Stepwise edits to a nanobody against a bacterial YgjP-like metallopeptidase domain-containing protein

Target sequence: MTTALRAKPVPTPLFKRRVDRWATKIGVQPKRVYVQAMRNKWASCSTAGRVYFSADLLSEPASFQDRVIAHELLHLLIPNHGALFKSFMNAYLPQGRAQRRDLACSRPGK

Starting nanobody (VHH) sequence: EVQLVESGGGVVQPGGSLRLSCVASRIGYKLLFMAWYRQTPGNQRDWLATIVIDGNTQYADSVKGRFTVSRDNAKNTVYLQMNSLRPEDTALYYCRDPLGDYWGQGTLVTVSS

The site combines a target loop, Gly27–Val28–Gln29, with a largely hydrophobic helical surface that includes Leu77, Leu84, Phe88 and Tyr92. The binder meets the loop with CDR2 and framework residues Trp47 and Asp61, and the helical surface with all three CDRs. Numbering is sequential along each chain and follows no antibody scheme. All structures and outcomes here are computed predictions, not laboratory measurements. Each step edits the working design, the best one found up to that point.

1. T57V replaces binder Thr57, a CDR2 residue that only grazes target Leu77. The predicted effect is unfavorable for binding, and the variant cannot be placed reliably on the target. Valine keeps threonine's shape but lacks its hydroxyl, which may help support CDR2. The starting sequence remains the working design.

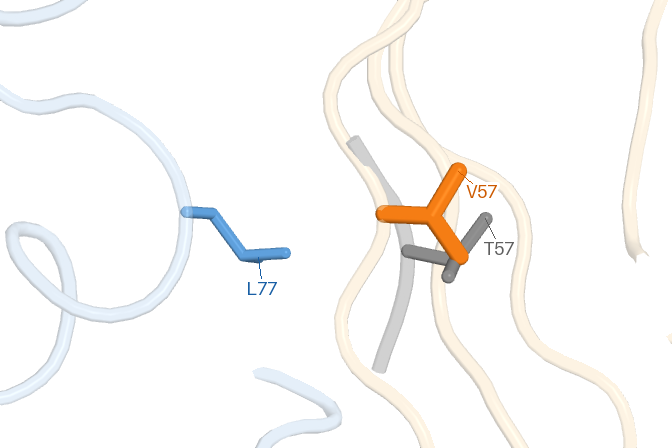
T57V beside target Leu77, with the old side chain in gray, the new one in orange and target residues in blue. Only one of the repeated predictions is pictured each time, with dashes for its possible hydrogen bonds; the text follows the consensus of the predictions, so the two can differ.

2. L32P + V52T changes binder Leu32 in CDR1, which rests on target Leu84, and binder Val52 in CDR2, which rests on target Leu77. Following these edits, predicted binding is severely impaired, with no dependable pose. Proline may distort CDR1, or threonine's hydroxyl may suit the leucine surface poorly. Neither edit is kept.

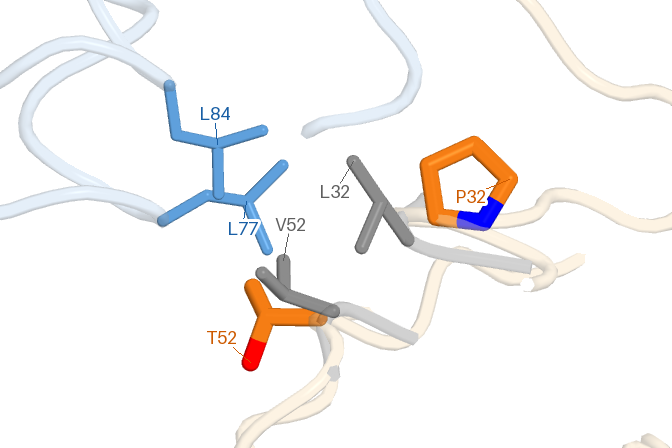
L32P + V52T, overlaid on the earlier design's pose, with target Leu77 and Leu84.

3. N56M + R96F replaces two hydrogen-bonding binder residues: Asn56 in CDR2 reaches the backbone of target Leu77, and Arg96 in CDR3 reaches target Tyr92. The binder bearing both edits is predicted to stick far less well than the working design and is dropped. Its placement is uncertain, perhaps because neither hydrophobic side chain can reproduce the original hydrogen bond.

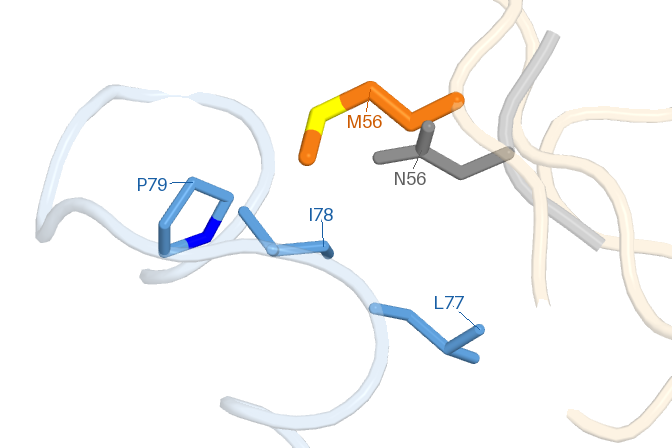
N56M with target Leu77, Ile78 and Pro79.

4. T57V + Y59S alters binder Thr57 and Tyr59 in CDR2, which lightly touch target Leu77 and Gln29, respectively. The computed effect is unfavorable for binding, no clear pose emerges, and the pair is set aside. Since T57V alone also does worse, the contribution of serine is unresolved.

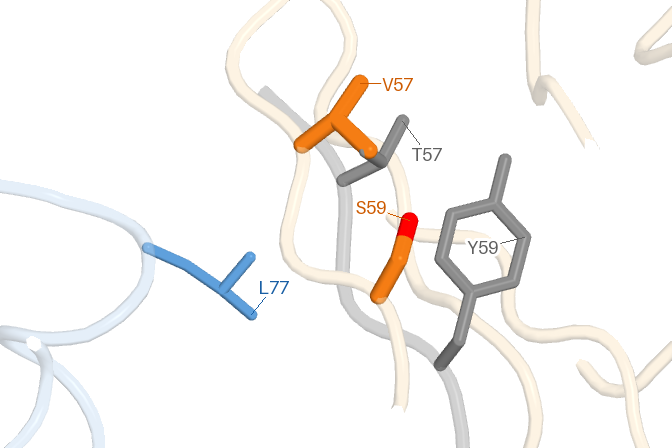
T57V + Y59S with target Leu77.

5. Q58W replaces binder Gln58 in CDR2, which lies against target Val28 and Leu77 and hydrogen-bonds to the backbone of target Gln29. Following the edit, the modelled complex shows greatly impaired binding and no settled geometry. The bulky indole probably fits poorly between loop and helix and cannot mimic the glutamine amide. The working design stands.

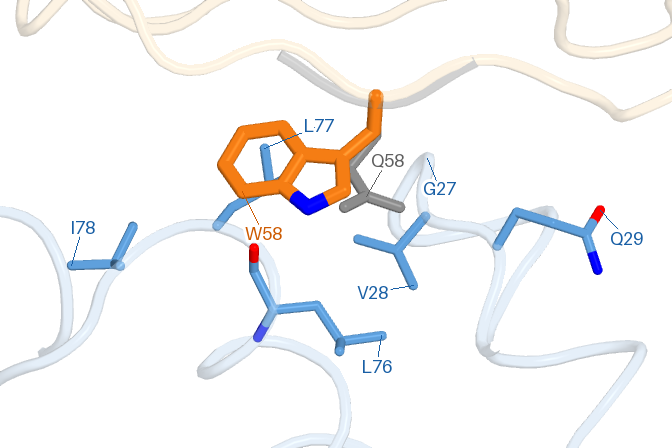
Q58W, overlaid on the earlier design's pose, with target Gly27 to Gln29 and Leu76 to Ile78.

6. F33L + Q58N changes binder Phe33 in CDR1, which contacts target Leu77 and Phe88, and shortens binder Gln58 beside target Val28, Gln29 and Leu77. This binder is expected to hold the target much more weakly than the working design and is discarded. It has no reliable pose. Asparagine may be too short to reach the target backbone, although the two edits cannot be separated.

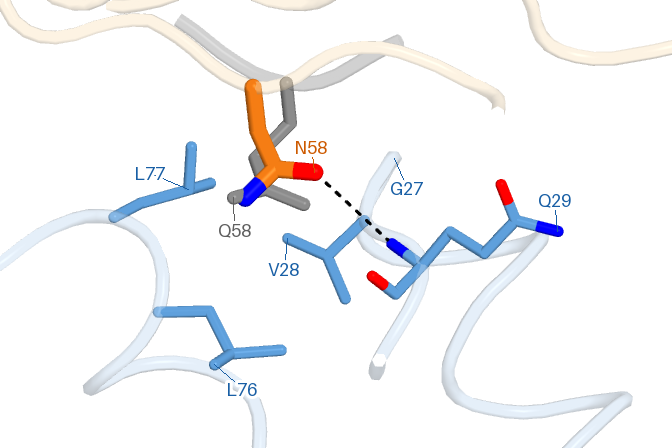
Q58N with target Gly27, Val28, Gln29, Leu76 and Leu77.

7. F33A removes the ring of binder Phe33 from its place against target Leu77 and Phe88. The predicted effect is favorable for binding, and the edit joins the working design. Ala33 still touches target Phe88, while binder Val52 gains contact with target Leu84, binder Asn56 settles against target Leu77, and binder Gln58 adds a hydrogen bond to the backbone of target Leu76. The smaller side chain apparently lets CDR2 seat more closely.

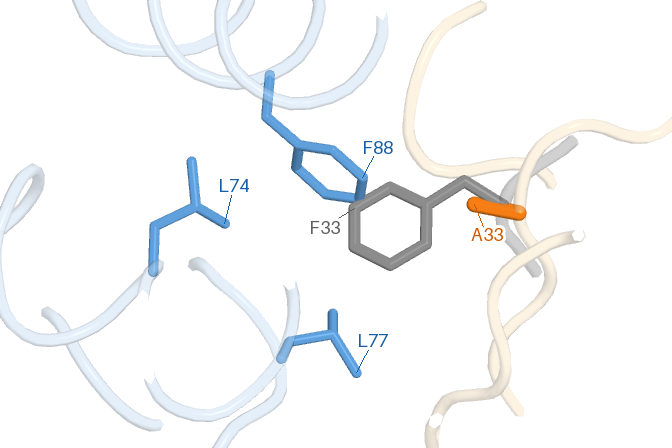
F33A with target Leu74, Leu77 and Phe88.

8. Y59N replaces binder Tyr59, which only brushes target Gln29. Following the edit, the complex shows impaired predicted binding, so tyrosine stays. Asn59 makes no lasting target contact. Binder Trp47 gains a hydrogen bond to the backbone of target Gly27, but binder Asn56 loses its packing against target Leu77, and binder Gln58 loses both packing and hydrogen bonding with target Leu76. The aromatic ring may therefore act indirectly, by positioning its CDR2 neighbors.

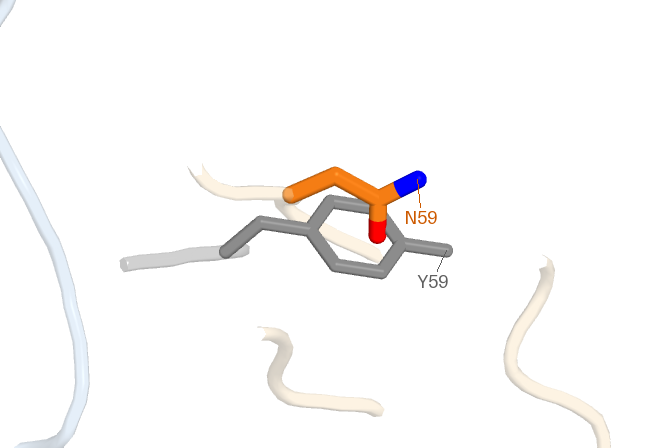
Y59N, with no target residue near enough to be drawn.

9. Y59R + L99V changes binder Tyr59, marginally in contact with target Gln29, and binder Leu99 in CDR3, which covers target Ser87 and Phe88. The variant is predicted to stick less well than the working design and is not kept. Arg59 finds no steady target partner, and Val99 reaches only target Phe88. Some contacts form elsewhere, but the CDR2 gains of step 7 disappear. Either the missing ring or valine's shorter reach could be responsible.

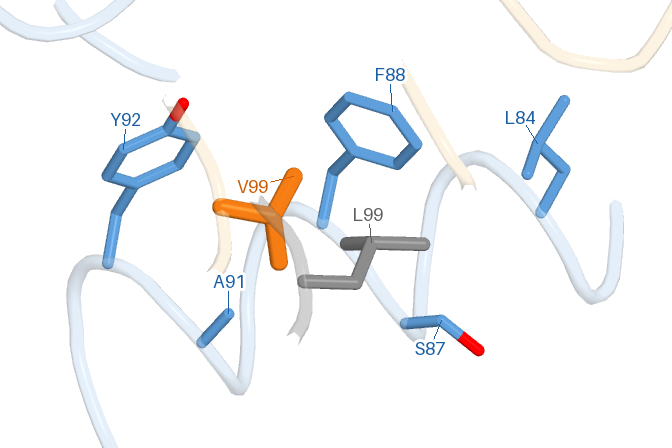
L99V with target Leu84, Ser87, Phe88, Ala91 and Tyr92.

10. T50L + Y59L replaces binder Thr50 in CDR2, which hydrogen-bonds to the backbone of target Gly27, and binder Tyr59, at the fringe of target Gln29. The computed effect is strongly unfavorable for binding, and no trustworthy pose results. Leu50 cannot make the hydroxyl's bond and may crowd the target loop, while loss of the ring at 59 may add to the cost. Both edits are dropped.

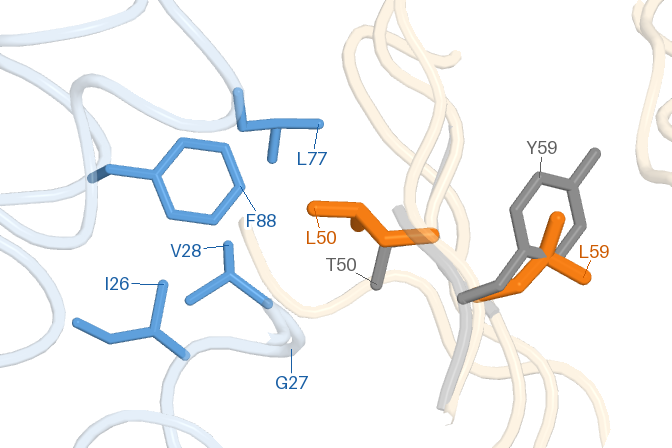
T50L + Y59L, overlaid on the earlier design's pose, with target Ile26, Gly27, Val28, Leu77 and Phe88.

11. N56A + L99K changes binder Asn56, which contacts target Leu77 and bonds to its backbone, and binder Leu99, over target Ser87 and Phe88. Following these edits, modelled binding is impaired, and the working design is retained. Ala56 hardly reaches target Leu77. Lys99 keeps leucine's partners and adds target Ala91, and other contacts appear, but binder Pro98 leaves target Phe88. The lost Asn56 hydrogen bond is a plausible cause, though it is not isolated.

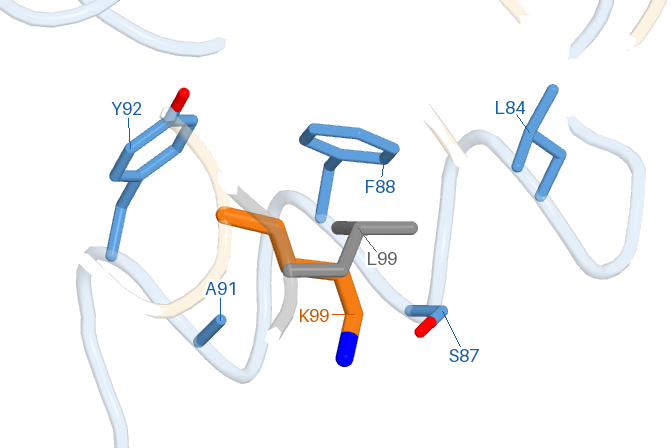
L99K with target Leu84, Ser87, Phe88, Ala91 and Tyr92.

12. L32E replaces binder Leu32, which now only skims target Leu84. The binder bearing L32E is predicted to stick better than the working design and takes its place. Glu32 touches target Leu84 just as lightly, so the contacts do not explain the gain. A charged side chain may simply suit this peripheral position.

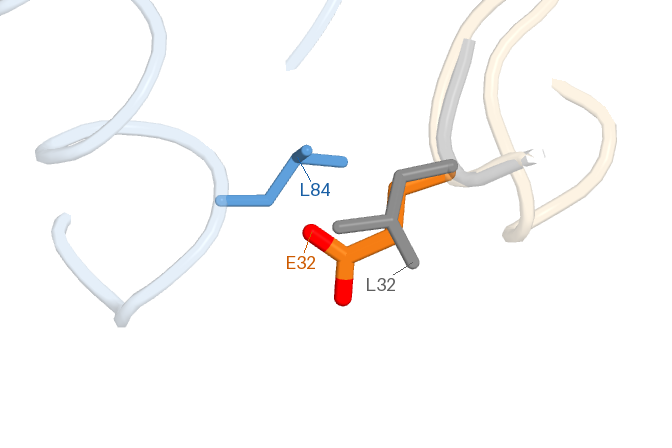
L32E with target Leu84.

13. Q58M replaces binder Gln58, which now nestles against target Val28, Leu76 and Leu77 and bonds to the backbones of target Gln29 and Leu76. The predicted effect is unfavorable for binding, and glutamine stays. Met58 contacts target Val28, Gln29 and Leu77 but makes neither hydrogen bond. New bonds from binder Tyr37, Asp61 and Arg96 to target Thr24, Gln29 and Tyr92, respectively, apparently fail to compensate.

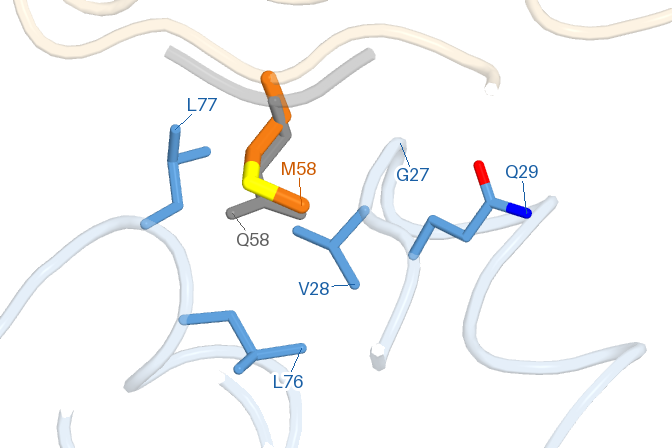
Q58M with target Gly27, Val28, Gln29, Leu76 and Leu77.

14. Y59F + P98M removes the hydroxyl of binder Tyr59, in slight contact with target Gln29, and replaces binder Pro98 in CDR3, which sits on target Phe88. Following these edits, the complex shows improved predicted binding, and both are carried forward. Phe59 remains peripheral. Met98 spans target Ile26 and Phe88, and its backbone hydrogen-bonds to target Tyr92, although binder Val52 loses a contact with target Phe88. Methionine's reach and freer backbone offer a likely explanation, but neither edit is tested alone.

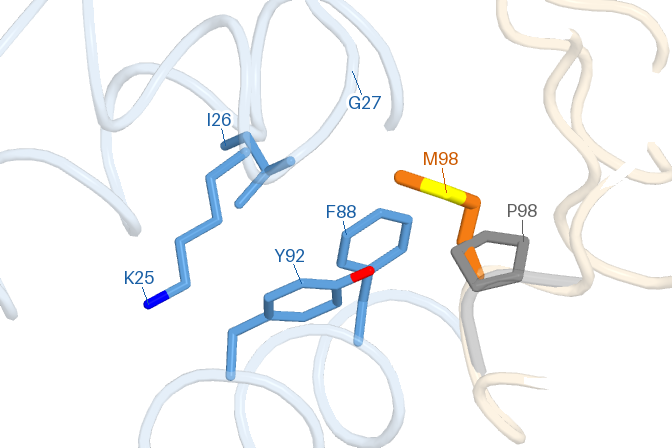
P98M with target Lys25, Ile26, Gly27, Phe88 and Tyr92.

15. V52E replaces binder Val52, which lies against target Leu77 and Leu84. The resulting binder is expected to stick far less well than the working design, and it cannot be positioned with confidence. Burying a carboxylate between two leucines probably costs hydration with no partner to repay it. Valine is retained.

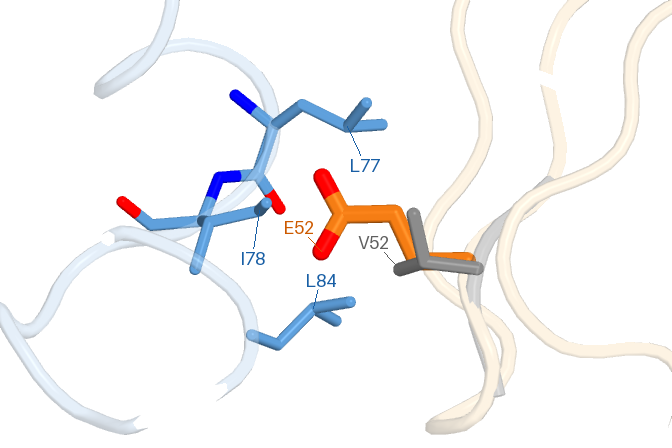
V52E, overlaid on the earlier design's pose, with target Leu77, Ile78 and Leu84.

16. Q58M is applied to the design that now carries Phe59 and Met98, where binder Gln58 still links the backbones of target Gln29 and Leu76. The computed effect is strongly unfavorable for binding, and the edit is rejected. Met58 touches target Val28, Gln29 and Leu76, and binder Arg96 gains a bond to the backbone of target Lys25. Loss of glutamine's hydrogen bonds is again the likely cause, though the contacts do not explain the larger penalty.

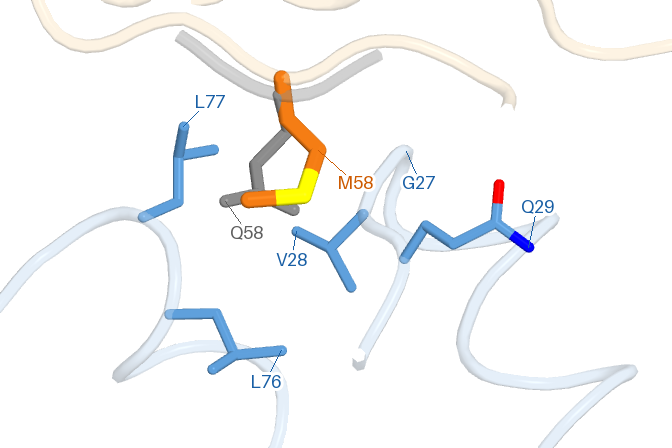
Q58M among target Gly27, Val28, Gln29, Leu76 and Leu77.

17. T57Y + L99W places large aromatics at binder Thr57, which scarcely meets target Leu77, and binder Leu99, which rests on target Ser87 and Phe88. Following these edits, predicted binding is sharply impaired and the pose is unresolved. Either ring could be too bulky for its position, and neither is kept.

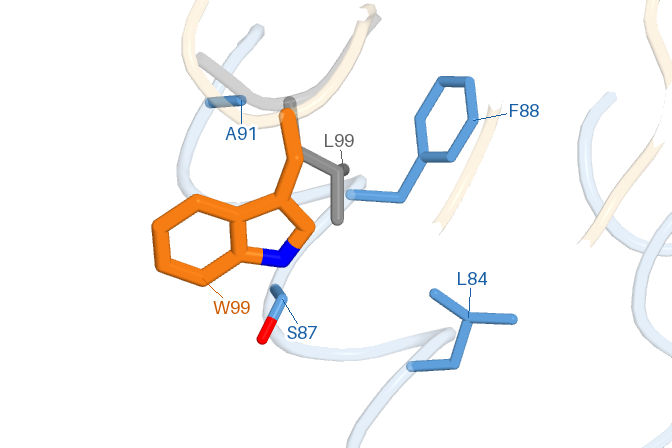
L99W, overlaid on the earlier design's pose, with target Leu84, Ser87, Phe88 and Ala91.

18. Q58V puts a short, branched side chain in place of binder Gln58, the bridge between the backbones of target Gln29 and Leu76. This binder is predicted to hold the target far more weakly than the working design and is dropped. Val58 contacts target Val28 and Leu77 but forms neither hydrogen bond. Binder Trp47 and Asp61 gain bonds to the target loop, while binder Asn56 and Asp61 lose packing. The position appears to need both glutamine's length and its amide.

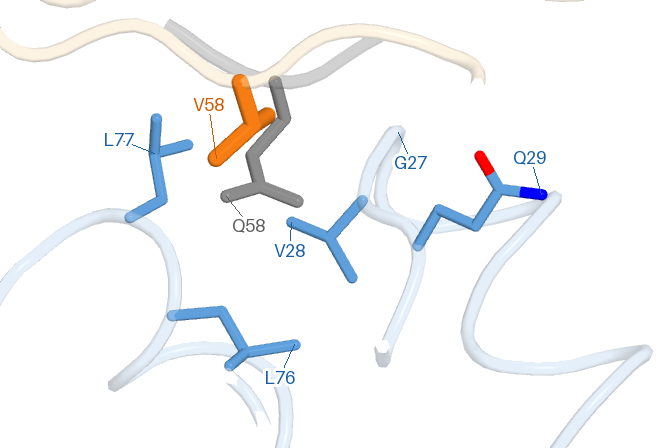
Q58V with target Gly27, Val28, Gln29, Leu76 and Leu77.

The best design overall carries L32E + F33A + Y59F + P98M. It is predicted to bind far better than the starting nanobody, and its interface is modelled with confidence.

Final sequence: EVQLVESGGGVVQPGGSLRLSCVASRIGYKLEAMAWYRQTPGNQRDWLATIVIDGNTQFADSVKGRFTVSRDNAKNTVYLQMNSLRPEDTALYYCRDMLGDYWGQGTLVTVSS

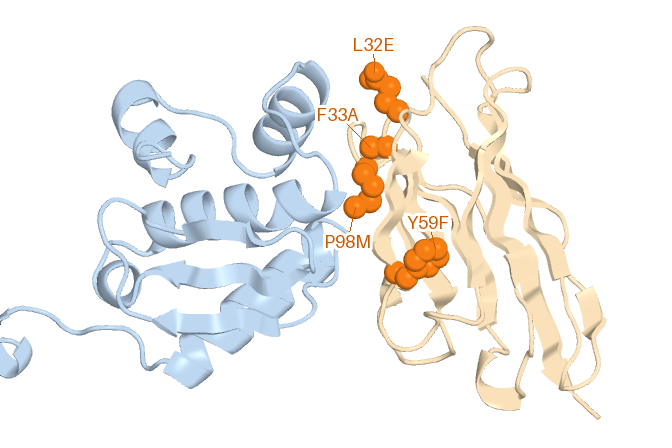
The final complex, with the target in pale blue, the binder in pale orange and the side chains that differ from the start as orange spheres.

Against this target, the predictions favor a binder that hydrogen-bonds to exposed backbone while covering the adjacent hydrophobic surface. The clearest requirement is binder Gln58, which bridges target Gln29 and Leu76; tryptophan, methionine and valine all do worse there, as does a pair of edits containing asparagine. Binder Thr50 and Asn56 add bonds to the backbones of target Gly27 and Leu77, though each is edited only as part of a pair. Binder Trp47 and Asp61 rest on the target loop and are untested.

On the helical surface, the predictions favor a small residue at binder position 33 and a compact nonpolar one at 52. Binder Met98 and Leu99 cover the region around target Phe88, with support only from paired edits. At the binder's periphery, glutamate suits position 32, and an aromatic ring appears useful at 59. The changes to avoid are a charge at 52, loss of the side chains that bond to target backbone, valine at 57 and, less certainly, proline at 32 or added bulk at 50, 57 and 99.